Student: The target is a DUF1476 domain-containing protein from the Rhizobium/Agrobacterium group: MTIYDEREKMAEQQYVMQIEKAFRVRARRDRLLANWMATLLGRDIERCLEEIIETDFSRGEEGILKKLEHDIGVLGLSDAHDLIREKMHKYLADAVREVEASIGQ

The starting antibody Fv, numbered sequentially along each of its heavy (HC) and light (LC) chains, is: VH: EVQLVQSGAEVKKPGSSVKVSCKASGGSIKNLVISWVRQAPGQGLEWMGGIEVLYGSANYAQKFQGRVTITADESTSTAYMELSSLRSEDTAVYYCARILYGYPDDGDSWGQGTLVTVSS VL: NFMLTQPHSVSESPGKTVTISCTRSSGSIKNFLYYWYQQRPGSAPTTVIYRGNKRPSGVPDRFSGSIDSSSNSASLTISGLKTEDEADYYCQSVDLSLDITVFGGGTKLTVL

A model of the two together, with the target as the first chain:
Amino acid sequence: MTIYDEREKMAEQQYVMQIEKAFRVRARRDRLLANWMATLLGRDIERCLEEIIETDFSRGEEGILKKLEHDIGVLGLSDAHDLIREKMHKYLADAVREVEASIGQ
Amino acid sequence: EVQLVQSGAEVKKPGSSVKVSCKASGGSIKNLVISWVRQAPGQGLEWMGGIEVLYGSANYAQKFQGRVTITADESTSTAYMELSSLRSEDTAVYYCARILYGYPDDGDSWGQGTLVTVSS
Amino acid sequence: NFMLTQPHSVSESPGKTVTISCTRSSGSIKNFLYYWYQQRPGSAPTTVIYRGNKRPSGVPDRFSGSIDSSSNSASLTISGLKTEDEADYYCQSVDLSLDITVFGGGTKLTVL
Repeated sequence: MTIYDEREKMAEQQYVMQIEKAFRVRARRDRLLANWMATLLGRDIERCLEEIIETDFSRGEEGILKKLEHDIGVLGLSDAHDLIREKMHKYLADAVREVEASIGQ
Repeated sequence: EVQLVQSGAEVKKPGSSVKVSCKASGGSIKNLVISWVRQAPGQGLEWMGGIEVLYGSANYAQKFQGRVTITADESTSTAYMELSSLRSEDTAVYYCARILYGYPDDGDSWGQGTLVTVSS
Repeated sequence: NFMLTQPHSVSESPGKTVTISCTRSSGSIKNFLYYWYQQRPGSAPTTVIYRGNKRPSGVPDRFSGSIDSSSNSASLTISGLKTEDEADYYCQSVDLSLDITVFGGGTKLTVL
């Protein structure tokens, strides 16, 4: 095994770790959103999580925003769009911190 | 229907801390936000903070930031509030309550209150 | 950040109607959730209105809640006033963006 082979393996490992981190962050963010919505609306947490994960997979960030805005509509808030966007940003930041903390352990 | 039962009254010295418990019966606290509210003699209600039990995330009123810690144990259906560096003006009845976030059905419940007296 | 202002006291005769106001110092009233609590001396508060205008089970329909964007306030209205309604009343607003809540200063209702 050459020095070239070792450097190439290290670069591939770092790339895989970055992809795995990004996946874990996105999954954690979706779970935080599900917990919040389930708590707020008195719904089953696992069902909320399944719906958010499916929406994230099929429609991405805009899909999640539209779904959550529709679901929170029962509260009658005039700023629901902005509230949902704020929560999506907050929980993404929380997810990054939590995933990074678990990796450093 | 969920009922909240709090720990008994306490007498504390200035500079010490107190930890009040709030146990749910008739249901789980898993999907609840549990708030802590105090009321000094002859005064109004004062929100101290609350916890989203499932996430384990607590938020505090700015006045109490750094002195109050709110936690929950889902397995025992119990929430806790700890207030440190007690002063005489912390003498109050402390309530736990499920009074936040819009469950669309029966509204809230309040614990019976816990009197904490801080005196030398 | 924000305050909820209530009148210190109100009084009215049995059978009449009273309205207790709760004025928000900042932010539009329609962007927040509102609750009303009744507290009798020596007792824990009880909820009489949640989410602005809804009554918990067991609360008489003579209790009603409303919001008014023009005055930036929430209101508790008690019609057919009874002597048992004599209590302290608190409004509360929940800010879902900041995950905080605030109580108003409370209103003592006297039924003469």

Tutor: All structures and outcomes here are computed predictions, not measurements.

Student: What does the first step, HC p.Tyr103Phe + LC p.Leu96Asn + LC p.Asp99Ser, do?

Tutor: It is predicted to impair binding severely. Initially, HC Tyr103 rests on target Gly42, LC Leu96 lies against target Leu40 and Leu83, and LC Asp99 forms a salt bridge with target Lys87. The variant has no reliable pose. Losing hydrophobic contact or charge pairing could matter, but the edits cannot be separated.

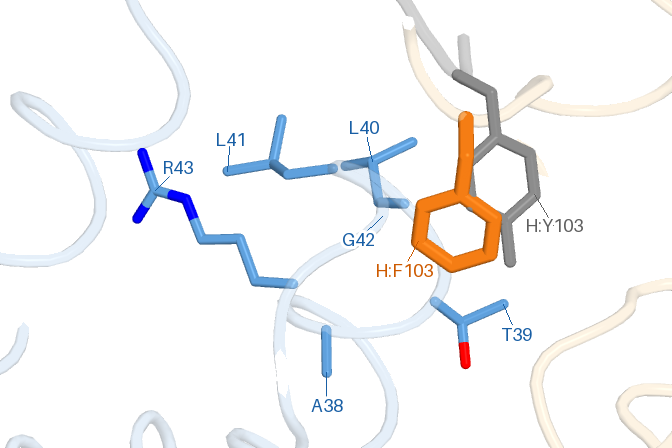
HC p.Tyr103Phe is overlaid on the earlier pose near target Gly42, with the old side chain gray, the new orange and target residues blue. Only one of the repeated predictions is pictured each time, with dashes for its possible hydrogen bonds; the text goes by what most predictions agree on, which may be fewer bonds.

Student: What about HC p.Tyr55Asn + LC p.Lys30Arg + LC p.Asp99Tyr?

Tutor: Predicted binding is improved, and this becomes the baseline. The smaller HC Asn55 keeps tyrosine's contact with target Leu32 and hydrogen bond to target Asp94. LC residue 30 still only grazes the target, while LC Tyr99 gives up the salt bridge. The pose shifts, adding hydrogen bonds from HC Glu52 to target Tyr91 and from the HC Leu54 backbone to target Arg28, though LC bonds to target Glu86 and Lys87 disappear. No single edit can take the credit.

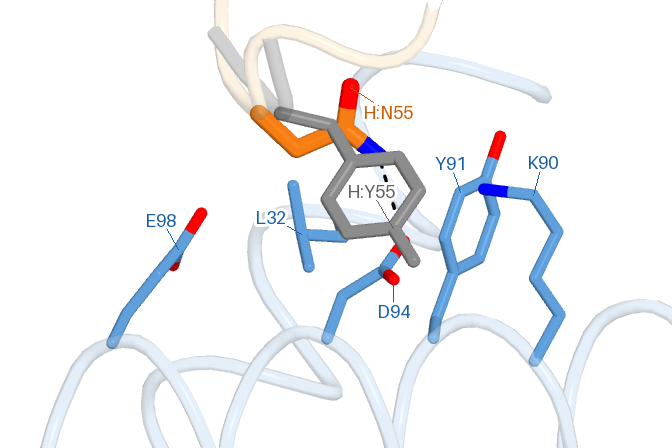
HC p.Tyr55Asn appears in the new pose near target Leu32 and Asp94.

Student: And LC p.Leu33Phe?

Tutor: The predicted effect is strongly negative. LC Leu33, in CDR-L1, lightly brushes target Leu40 and Leu75, and the variant cannot be placed confidently. A rigid aromatic ring may be too bulky here, even among hydrophobic neighbors.

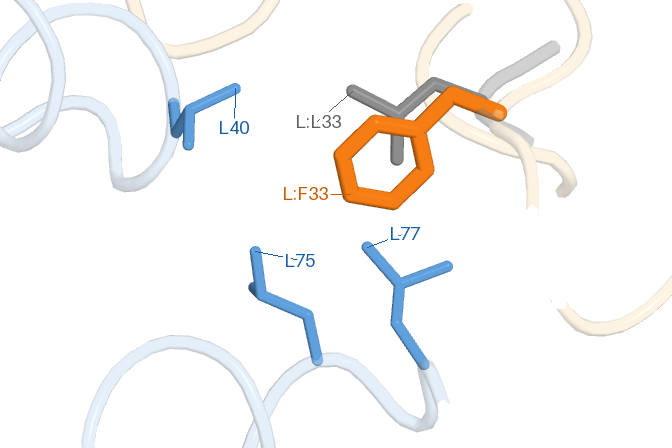
LC p.Leu33Phe is shown with target Leu40, Leu75 and Leu77.

Student: How does HC p.Asn55Arg fare?

Tutor: It underperforms badly in silico. Asparagine at this CDR-H2 position meets target Leu32 and Asp94, whereas arginine yields no dependable pose. An acidic neighbor seems inviting, but the long, positive side chain may fit poorly near target Lys90 and Arg97.

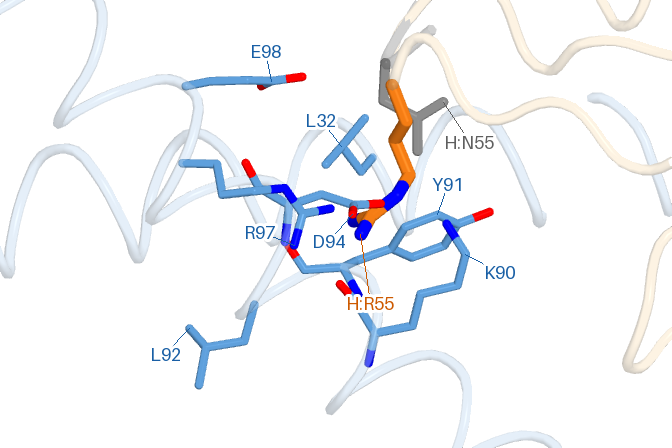
HC p.Asn55Arg is overlaid on the earlier pose near target Lys90, Asp94 and Arg97.

Student: What happens with LC p.Phe32Tyr?

Tutor: Predicted binding is essentially unchanged, so the baseline stays. Either ring only skims target Leu77, suggesting the added hydroxyl has little to do. Elsewhere, HC Tyr103 gains contact with target Arg43, without evident benefit.

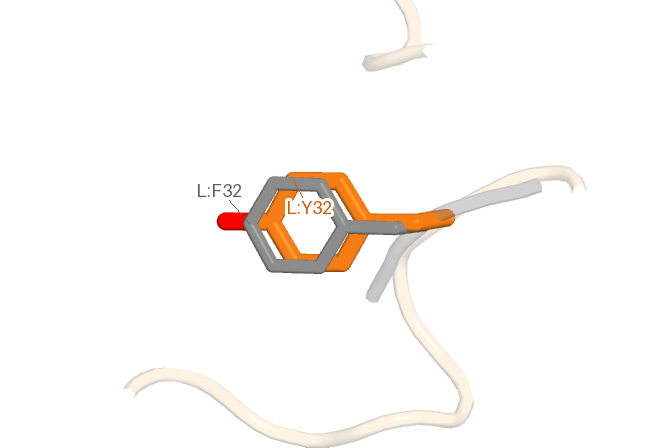
LC p.Phe32Tyr is shown with no target residue close enough to draw.

Student: And HC p.Tyr103Phe alone?

Tutor: It is predicted to be harmless, but offers no gain and is not kept. Tyrosine at this CDR-H3 position grazes target Arg43; phenylalanine lies against target Gly42, Arg43 and Asp44, while HC Asn31 loses target Ile45. The hydroxyl seems dispensable, casting suspicion on the LC edits in the first step, although the baseline differs.

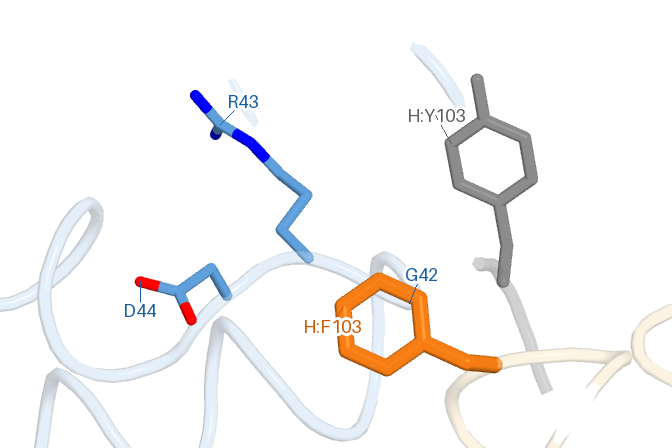
HC p.Tyr103Phe appears beside target Gly42, Arg43 and Asp44.

Student: What does LC p.Ser97Glu do?

Tutor: Predicted binding is reduced. This CDR-L3 position keeps its backbone hydrogen bond to target Lys87 and now touches target Leu83 and Glu86, but the neighboring carboxylates probably repel. The pose also shifts, parting HC Leu54 from target Arg28 and Leu32.

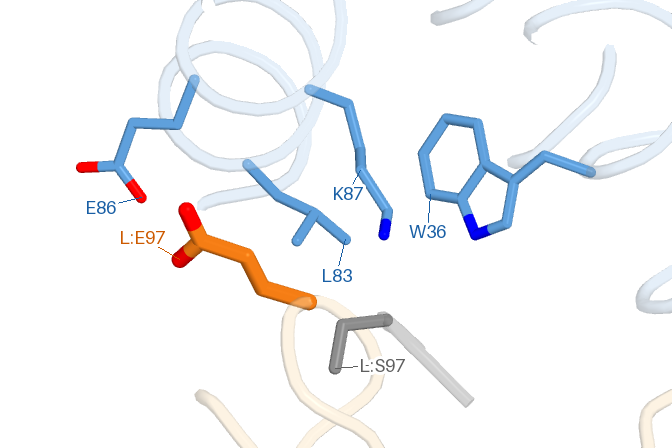
LC p.Ser97Glu is shown with target Leu83, Glu86 and Lys87.

Student: How about HC p.Glu52Asp + LC p.Leu96Asp + LC p.Tyr99Phe?

Tutor: This step is predicted to be very harmful. In the baseline, HC Glu52 hydrogen-bonds to target Tyr91, LC Leu96 nestles among target Leu40, Leu77 and Leu83, and LC Tyr99 makes only glancing contact. No trustworthy pose emerges afterward. Burying a charge among leucines is a plausible cause, and the shorter HC Asp52 might also miss its partner.

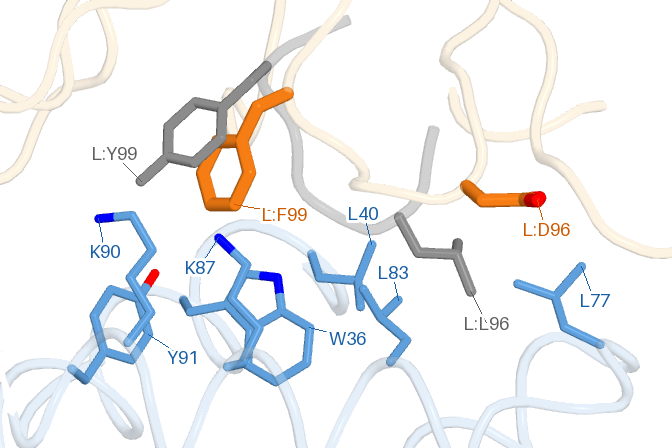
LC p.Leu96Asp + LC p.Tyr99Phe is overlaid on the earlier pose near target Leu40, Leu83 and Lys87.

Student: And HC p.Leu54His + HC p.Tyr103Phe + LC p.Arg51Glu?

Tutor: Predicted binding is sharply reduced, with no convincing pose. HC Leu54 normally contacts target Arg28, Leu32 and Asn35, while LC Arg51 donates a hydrogen bond to the target Leu40 backbone. Histidine is more polar than leucine, and glutamate cannot replace that donor. Since the phenylalanine edit is neutral alone, these are the likelier causes.

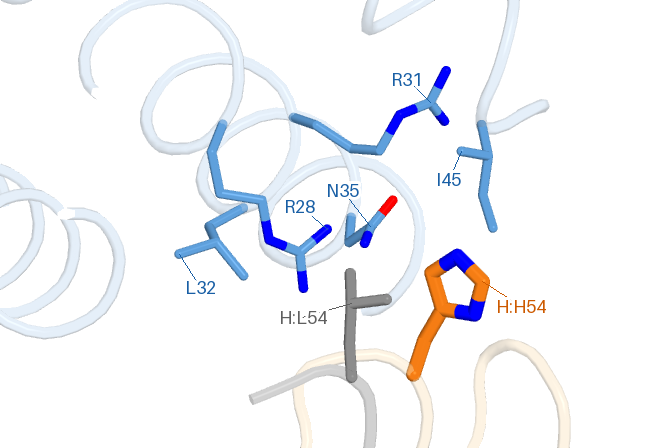
HC p.Leu54His appears with target Arg28, Leu32 and Asn35.

Student: What about HC p.Ser57Gly?

Tutor: It is predicted to impair binding. Serine hydrogen-bonds to target Lys90, whereas glycine makes no lasting contact, and HC Leu54 no longer leans on target Arg28. The missing hydroxyl and a more flexible CDR-H2 may both contribute.

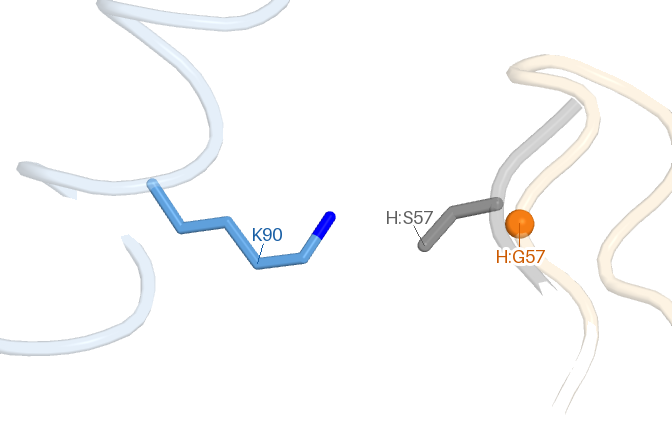
HC p.Ser57Gly is shown beside target Lys90.

Student: What comes of HC p.Asn55Asp + HC p.Ile99Asn + LC p.Leu98Val?

Tutor: The predicted effect is strongly negative, and the pose is uncertain. HC Asp55 would put a negative charge beside target Asp94, asparagine's hydrogen-bond partner. Shortening LC Leu98 could loosen its contact with target Trp36 and Thr39. HC Ile99 has no consistent target contact but might support its own loop. Any of these could be responsible.

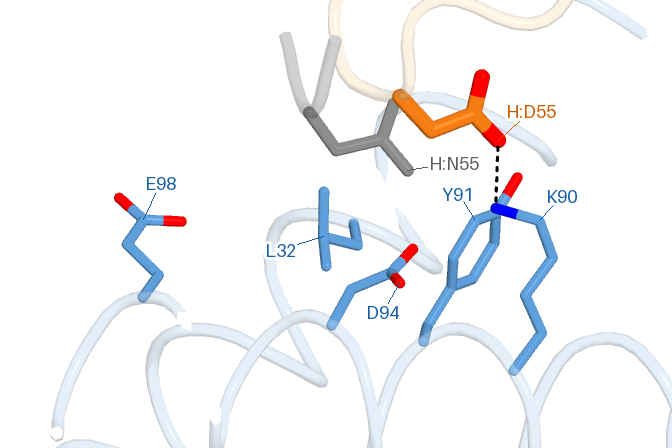
HC p.Asn55Asp appears near target Leu32, Asp94 and Glu98.

Student: And LC p.Ser97Arg?

Tutor: It outperforms the baseline in silico and is carried forward. Arginine retains serine's backbone bond to target Lys87, lies along target Leu83, and adds salt bridges to target Asp79 and Glu86. Given glutamate's result, charge complementarity is a reasonable explanation. Nearby, LC Arg30 gains a backbone hydrogen bond with target Ser78, though LC Leu96 loses target Trp36 and Leu77.

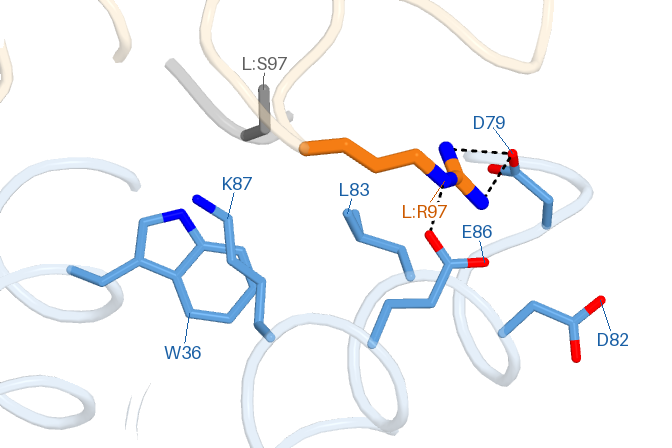
LC p.Ser97Arg is shown with target Asp79, Leu83 and Glu86.

Student: How does LC p.Tyr99Asp fare?

Tutor: It is predicted to be helpful and joins the baseline. Restoring aspartate trades a hydrogen bond to target Trp36 for the salt bridge to target Lys87, while HC Tyr101 gains contact with that tryptophan. The earlier tyrosine edit may therefore have been a passenger in a favorable combination.

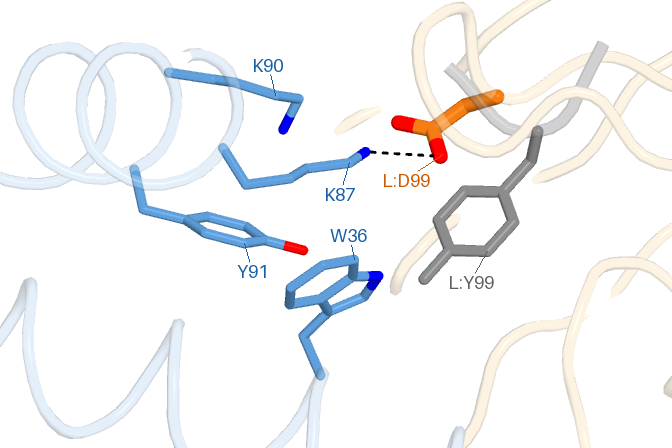
LC p.Tyr99Asp appears beside target Trp36 and Lys87.

Student: What about LC p.Arg97Ser?

Tutor: Predicted binding is about unchanged, and the baseline keeps arginine. Serine replaces the salt bridges with a hydrogen bond to target Glu86. Arginine's advantage apparently depends on context, perhaps fading once LC Asp99 anchors the loop; the contacts do not settle this.

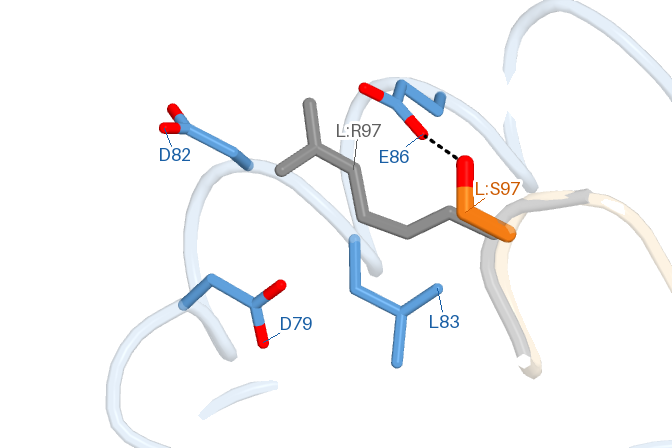
LC p.Arg97Ser is shown near target Asp79 and Glu86.

Student: And HC p.Tyr101Trp + HC p.Gly102Gln + LC p.Arg30Tyr?

Tutor: This step underperforms in silico. HC Tyr101 sits against target Trp36, Thr39 and Leu40, while tryptophan merely brushes the threonine. HC residue 102 makes faint contact either way. LC Tyr30 loses the backbone bond to target Ser78, and LC Arg51 releases target Leu40 and Leu75. The added bulk may prevent close seating.

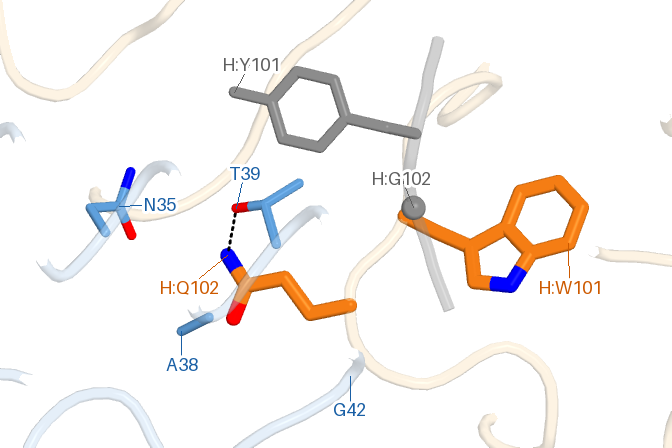
HC p.Tyr101Trp + HC p.Gly102Gln appears in the new pose near target Ala38, Thr39 and Gly42.

Student: What does HC p.Leu54Asn + HC p.Tyr103Met + LC p.Asn31His do?

Tutor: It is predicted to impair binding greatly. HC Asn54 keeps target Asn35 but loses target Arg28 and Leu32. HC Met103 scarcely reaches target Gly42, where tyrosine covers both it and target Leu41. LC His31 has looser contact with target Asp79 than asparagine does. A new salt bridge from LC Arg30 to that aspartate apparently cannot offset the widespread loss of fit.

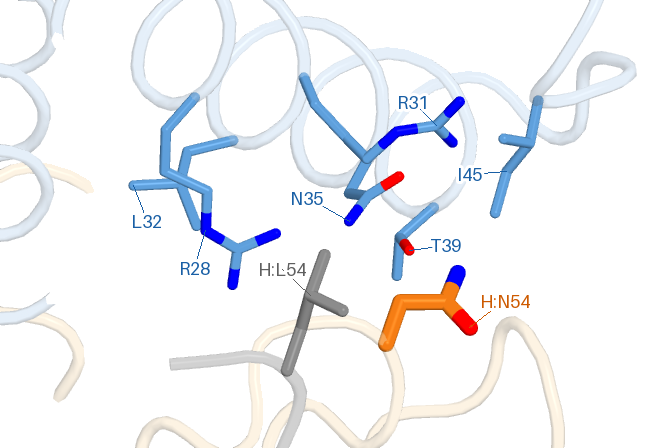
HC p.Leu54Asn is shown with target Arg28, Leu32 and Asn35.

Student: How about HC p.Asn55Trp?

Tutor: Predicted binding is greatly reduced. Tryptophan contacts target Asn35 instead of target Leu32 and Asp94, and HC Glu52 loses target Tyr91. Since tyrosine can occupy this site, size alone is an incomplete explanation; the fused ring may have an unsuitable shape.

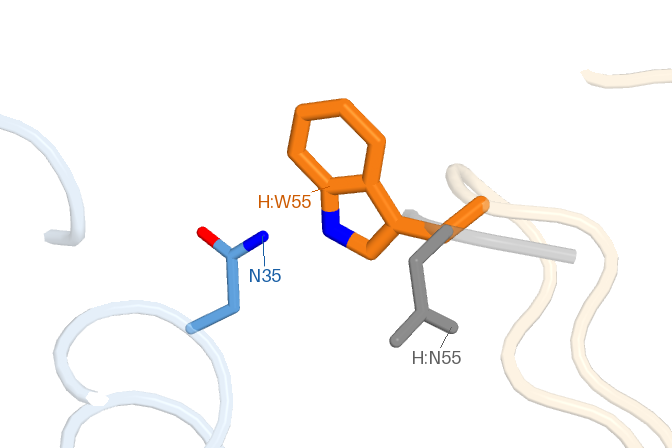
HC p.Asn55Trp appears in the new pose beside target Asn35.

Student: Which design is best overall?

Tutor: The one carrying HC p.Tyr55Asn + LC p.Lys30Arg + LC p.Ser97Arg, with LC Asp99 restored. It far outperforms the start in silico and has a confidently modelled interface: VH: EVQLVQSGAEVKKPGSSVKVSCKASGGSIKNLVISWVRQAPGQGLEWMGGIEVLNGSANYAQKFQGRVTITADESTSTAYMELSSLRSEDTAVYYCARILYGYPDDGDSWGQGTLVTVSS VL: NFMLTQPHSVSESPGKTVTISCTRSSGSIRNFLYYWYQQRPGSAPTTVIYRGNKRPSGVPDRFSGSIDSSSNSASLTISGLKTEDEADYYCQSVDLRLDITVFGGGTKLTVL

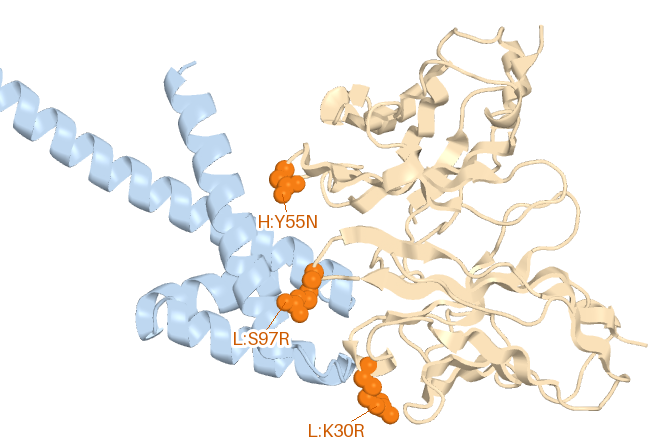
The whole complex shows the target in pale blue, the binder in pale orange and side chains differing from the start as orange spheres.

Student: What does this target want from a binder?

Tutor: The predictions favor hydrophobic contact from LC Leu96 to target Leu40 and Leu83, HC Tyr101 to target Trp36, Thr39 and Leu40, and HC Leu54 to target Leu32. They also favor hydrogen bonds from HC Glu52 to target Tyr91 and LC Arg51 to the target Leu40 backbone. Support for all these comes from contacts and combined edits.

Single edits point to compact, neutral asparagine at HC 55 facing target Asp94, serine at HC 57 facing target Lys90, and aspartate at LC 99 facing target Lys87. With that aspartate present, either arginine or serine suits LC 97, beside target Glu86.

The predictions disfavor glutamate at LC 97, phenylalanine at LC 33, arginine or tryptophan at HC 55, glycine at HC 57 and, less certainly, polar replacements for HC Leu54 and LC Leu96.